# Editing an antibody Fv against a winged helix protein

The target is a winged helix DNA-binding domain-containing protein from Bacillota.

Target sequence: MAERSNKQPEIDKIIHERTRLLILSYLAAGEVSRVSFTELKEKLELTAGNLSVHLRNLEDAGYVKISKRIVGRKPATSVIITTEGMTALNKYLAEMERLINQVKSSGDTEGGV

Starting Fv, numbered sequentially along each chain: VH: QVQLQQSRAELARPGASVKMSCKASGYSEINILIQWVKQRPGQALEWIGYIYLYNGMKKNNQKFKDKATLTADKSSSTAYMQLSSLTSDDSAVYYCARLSKYDAYWGQGTTLTVSS VL: DIVLTQSPAILSVTPGDSVSLSCRASQSVDDHLHWYQQRSHESPRLLITYASKLASGIPSRFSGNGSGTDFTLNINSVETEDFGMYFCQQLLSPYLTFGGGTKLEIK

All structures and binding effects here come from computation, not from measurement.

## 1. Light-chain Y95→R

Light-chain Y95 rests against target V32 and S33. What does Y95→R do?

Predicted binding is essentially unchanged, so the starting Fv remains the working design. Arginine only grazes target E31 and S33, suggesting that the ring is replaceable.

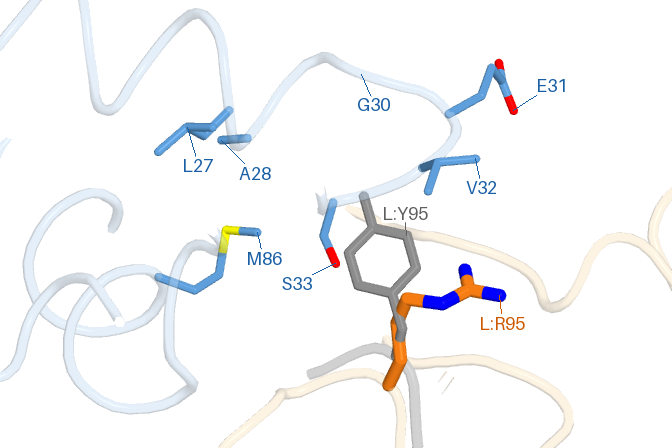
Light-chain Y95→R near target E31, V32 and S33, with the old side chain gray, the new one orange and target residues blue. In every panel, a dashed line is a polar contact in that particular model; the text goes by what most predictions agree on, which may be fewer bonds.

## 2. Heavy-chain Y54→F, light-chain D30→Y

Heavy-chain Y54 touches target A94, and light-chain D30 forms a salt bridge with target K65. What if both change?

Predicted binding stays level, and neither edit is kept. F54 contacts target A94 and E97, while Y30 lies against target K65. New packing may offset the lost charge pair.

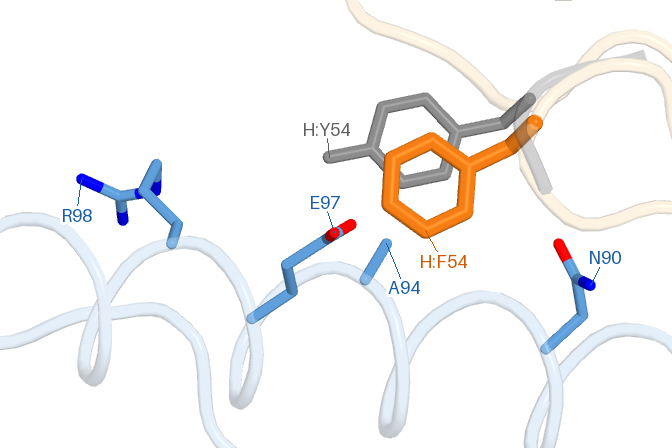
Heavy-chain Y54→F near target A94 and E97.

## 3. Heavy-chain Y52→F and Y54→F

Heavy-chain Y52 touches target M86, T87 and N90, hydrogen-bonding to the first two; heavy-chain Y54 meets target A94. What follows from removing both hydroxyls?

Predicted binding is improved, and this becomes the working design. F52 keeps its packing without the hydrogen bonds, and F54 adds target E97. This helix may prefer more hydrophobic rings, though neither edit is tested alone.

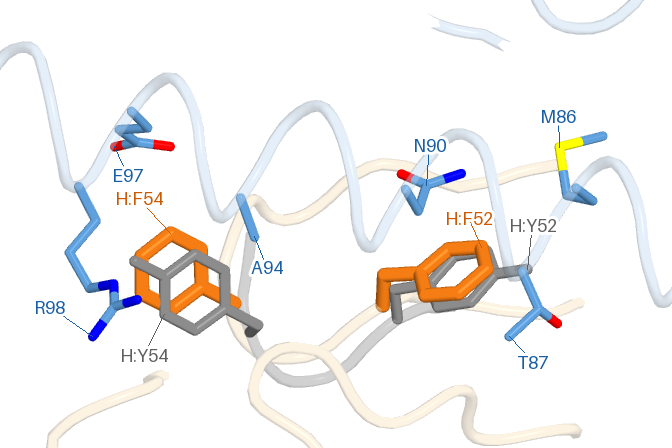
Heavy-chain Y52→F and Y54→F near target M86, T87, N90, A94 and E97.

## 4. Light-chain L91→A

Light-chain L91 packs against target T83 and hydrogen-bonds to it through its own backbone. Does shortening the side chain matter?

The edit is predicted to destabilize the complex, so leucine stays. Alanine keeps the hydrogen bond but loses the packing, which is the likely cost.

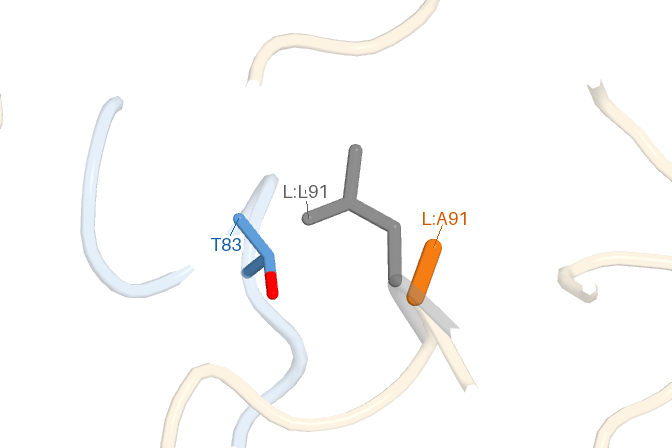
Light-chain L91→A beside target T83.

## 5. Heavy-chain S100→E

Heavy-chain S100 has no lasting contact with the target. How does glutamate fare there?

It is predicted to stabilize the complex and joins the working design. E100 makes no lasting contact either. Elsewhere, heavy-chain F54 gains target L93, while light-chain P94 loses target T82 and M86. These shifts do not explain the gain.

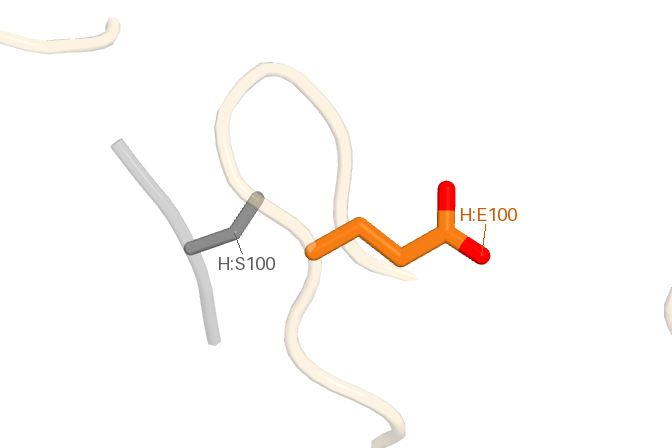
Heavy-chain S100→E, with no target residue close enough to draw.

## 6. Light-chain P94→A

Light-chain P94 now leans on target I81. What happens with alanine?

Predicted binding is improved, and the edit is carried forward. A94 keeps that contact and adds a backbone-to-backbone hydrogen bond with target I81, while light-chain Y95 gains one to the backbone of target V32. Alanine probably helps by supplying the amide hydrogen that proline lacks while being small enough to fit.

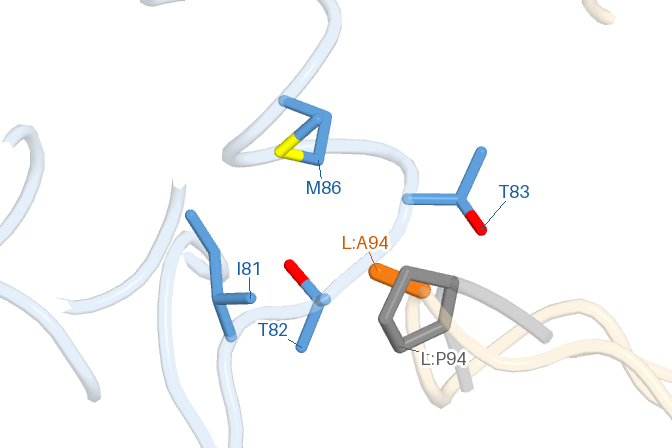
Light-chain P94→A near target I81, T82, T83 and M86.

## 7. Light-chain Y95→M

Light-chain Y95 hydrogen-bonds to the target backbone at G30 and V32 and touches V32 and S33. How does methionine compare?

Predicted binding is about the same, and tyrosine stays. M95 keeps only the packing, while light-chain D1 gains a hydrogen bond to target S33, perhaps compensating.

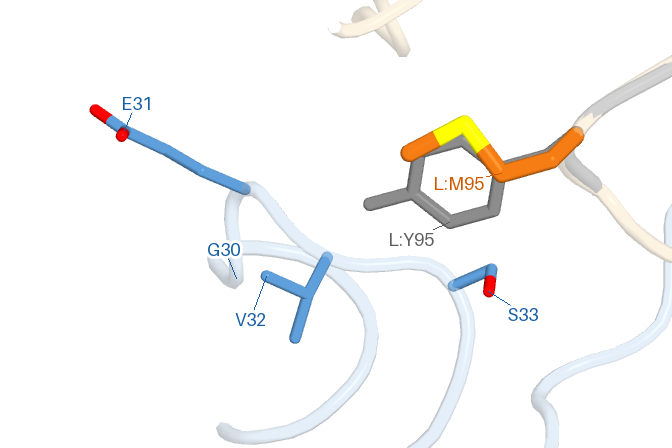
Light-chain Y95→M near target G30, V32 and S33.

## 8. Heavy-chain Y50→D

Heavy-chain Y50 lies against target M86. What is the effect of aspartate?

Predicted binding is reduced, and the edit is dropped. D50 has no persistent target contact. A short, charged side chain probably cannot cover the hydrophobic methionine as a ring does.

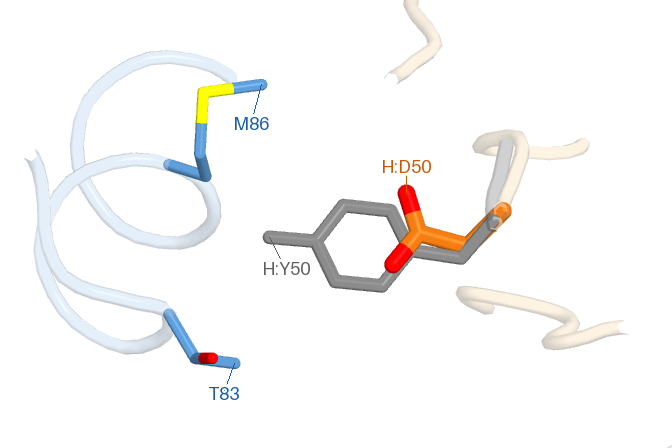
Heavy-chain Y50→D near target T83 and M86.

## 9. Heavy-chain N31→H and F54→H

Heavy-chain N31 hydrogen-bonds to target N90, and heavy-chain F54 covers target A94 and E97. What do two histidines do?

They leave predicted binding roughly unchanged and are not adopted. H31 touches target K91, while H54 keeps target A94 and hydrogen-bonds to E97. These contacts may balance the losses, which include heavy-chain I30's packing against target A94 and heavy-chain K74's salt bridge with target E97.

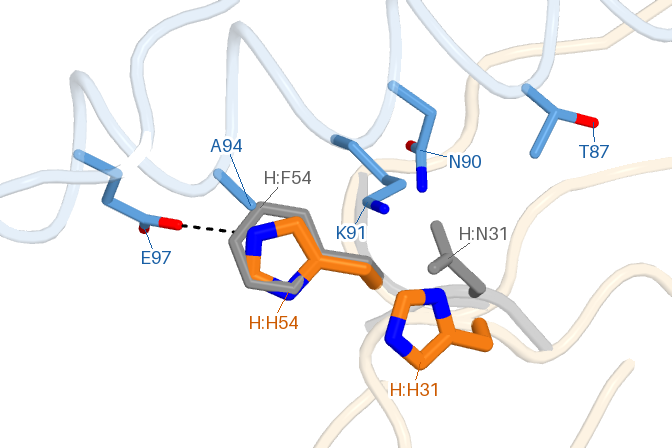
Heavy-chain N31→H and F54→H near target N90, K91, A94 and E97.

## 10. Heavy-chain N55→D

Heavy-chain N55 hydrogen-bonds to target N90. What if it becomes the similarly shaped aspartate?

This is predicted to destabilize the complex, so asparagine remains. D55 still bonds to target N90. The heavy-chain I30 and K74 contacts disappear, but they also did in design 9, so contacts alone give no explanation. A negative charge may be costly to bury here.

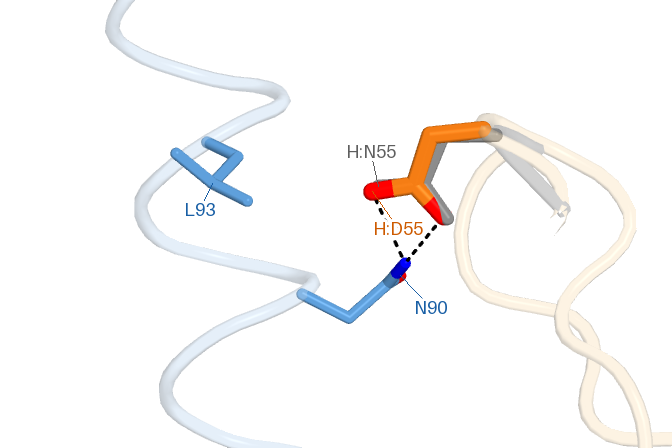
Heavy-chain N55→D near target N90 and L93.

## 11. Heavy-chain N31→S, light-chain S93→L

Heavy-chain N31 hydrogen-bonds to target N90, as the backbone of light-chain S93 does to target T83. How do these edits fare together?

Predicted binding is greatly reduced, and both are discarded. S31 merely touches target N90. L93 keeps its backbone bond and meets target K65 and I80, but light-chain Q27, L92 and Y95 lose contacts with target R34, T82 and G30, respectively. Leucine's bulk may displace the loop, although either edit could be responsible.

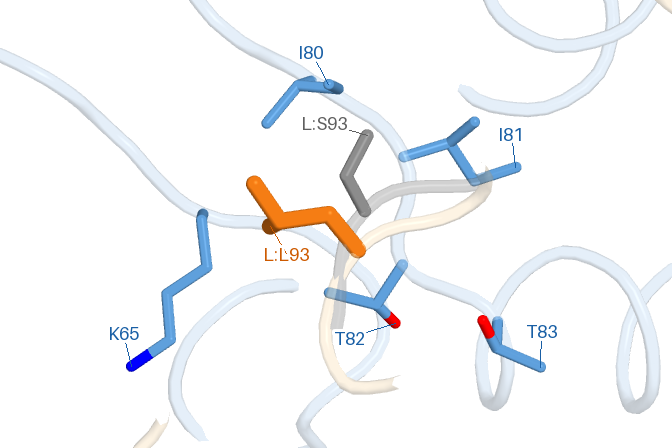
Light-chain S93→L near target K65, I80 and T83.

## 12. Heavy-chain K59→V, light-chain S28→Q

Heavy-chain K59 hydrogen-bonds to the target backbone at L27, A28 and G30 and touches A28 and M86. Light-chain S28 just brushes target K65. What comes of replacing both?

The pair is predicted to destabilize the complex strongly and is set aside. Q28 packs against target K65, while V59 retains only target M86. Losing lysine's three backbone partners is a plausible cause, though that edit is not isolated.

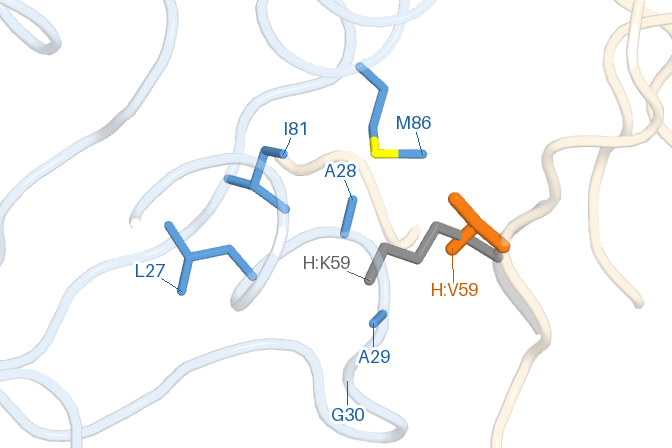
Heavy-chain K59→V near target L27, A28, G30 and M86.

## 13. Light-chain D30→G and Y95→A

Light-chain D30 pairs with target K65, and light-chain Y95 engages target G30, V32 and S33. What happens when both are trimmed?

Predicted binding is sharply reduced, so the working design stands. The glycine makes no stable contact, and the alanine only skims target S33. Each position tolerated a large replacement earlier, so losing both sets of contacts, or glycine's flexibility, may be the cause.

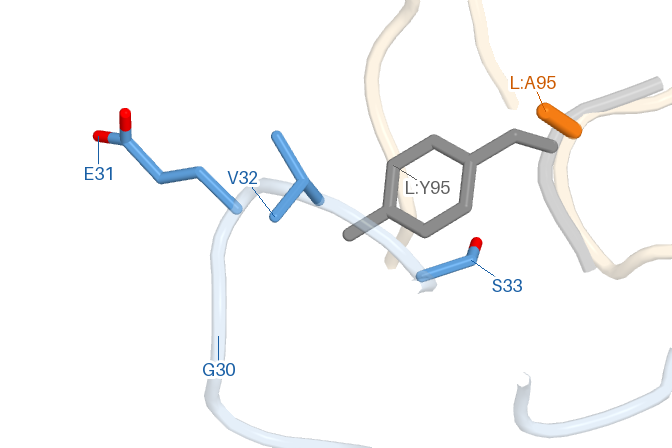
Light-chain Y95→A near target G30, V32 and S33.

## 14. Heavy-chain Y50→F, light-chain A94→V

Heavy-chain Y50 touches target M86, while light-chain A94 packs and pairs backbones with target I81. How do more hydrophobic replacements compare?

Predicted binding is reduced, and neither is retained. F50 still meets target M86. V94 touches target I81 and M86 but loses the backbone bond, and heavy-chain K59 loses its bond to target L27. Branched valine may hold the backbones apart, though the missing hydroxyl could also matter.

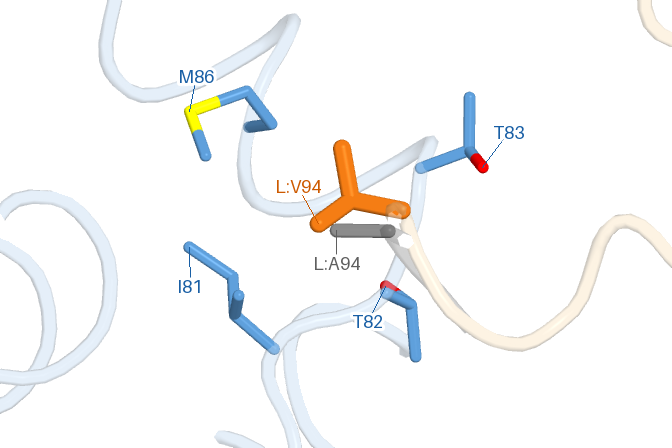
Light-chain A94→V near target I81 and M86.

## 15. Heavy-chain F52→N and F54→L

Heavy-chain F52 covers target M86, T87 and N90, and heavy-chain F54 covers target A94 and E97. What if neither is aromatic?

A large reduction in predicted binding follows, so both rings stay. N52 hydrogen-bonds to target N90, but heavy-chain N31 and N55 stop doing so, and L54 makes no lasting contact. Lost ring packing and a disturbed polar network probably both contribute.

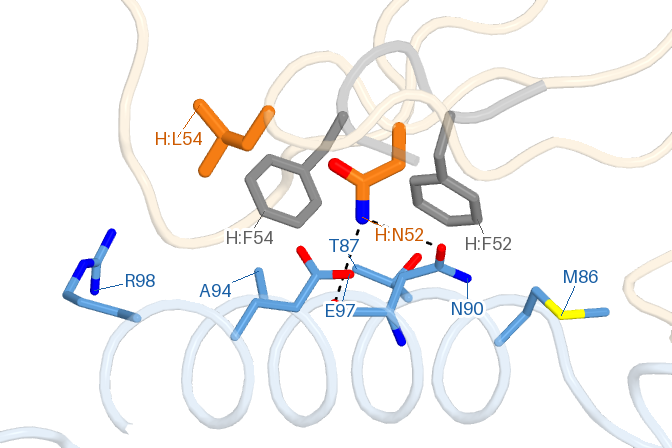
Heavy-chain F52→N and F54→L near target M86, T87, N90, A94 and E97.

## 16. Heavy-chain K59→V, light-chain L91→S

Heavy-chain K59 bonds to the target backbone at L27, A28 and G30, and the backbone of light-chain L91 bonds to target T83. What does this pair of edits do?

It is predicted to destabilize the complex severely and is rejected. The Fv cannot be placed reliably, so its new contacts are unknown. The result fits designs 4 and 12, without separating the two edits.

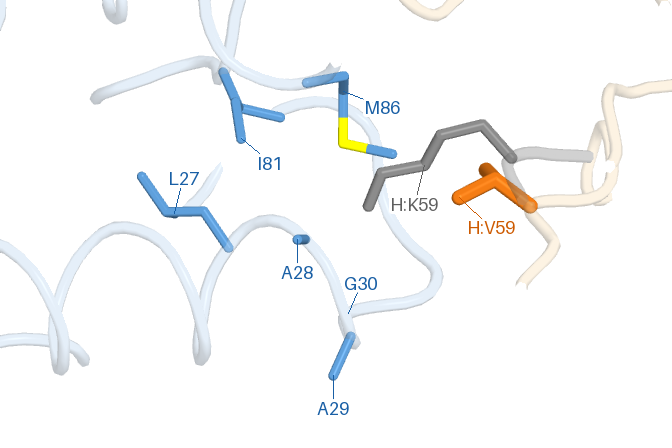
Heavy-chain K59→V, laid onto the working design's pose, near target L27, A28, G30 and M86.

## The final design and what the target wants

Design 6 is the best overall, carrying heavy-chain Y52→F, Y54→F and S100→E with light-chain P94→A. Its predicted binding is greatly improved over the start, and its interface is modelled with confidence.

Final sequence: VH: QVQLQQSRAELARPGASVKMSCKASGYSEINILIQWVKQRPGQALEWIGYIFLFNGMKKNNQKFKDKATLTADKSSSTAYMQLSSLTSDDSAVYYCARLEKYDAYWGQGTTLTVSS VL: DIVLTQSPAILSVTPGDSVSLSCRASQSVDDHLHWYQQRSHESPRLLITYASKLASGIPSRFSGNGSGTDFTLNINSVETEDFGMYFCQQLLSAYLTFGGGTKLEIK

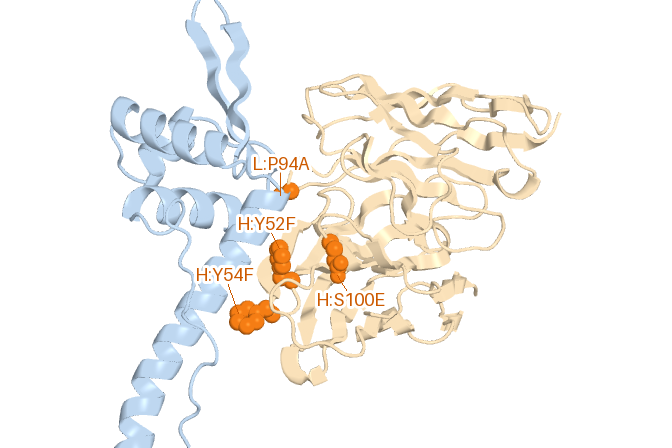
The final complex, with the target pale blue, the binder pale orange and side chains that differ from the start as orange spheres.

Along the target helix from M86 to E97, the predictions favor heavy-chain rings: tyrosine at 50 and phenylalanine at 52 and 54, with neutral N55 facing target N90. They also favor heavy-chain K59, which reaches the target backbone around A28, and heavy-chain E100, for unclear reasons.

On the light chain, they favor close backbone pairing with target I81 and T83, supported by leucines at 91 and 92 and small residues at 93 and 94. Light-chain 95 accepts several long side chains.

The predictions argue against aspartate at heavy-chain 50 or 55 and against shortening light-chain L91. On the less certain evidence of paired edits, they also disfavor removing the rings at heavy-chain 52 and 54, replacing heavy-chain K59 with valine, enlarging light-chain 93 or 94, and trimming light-chain D30 and Y95 together.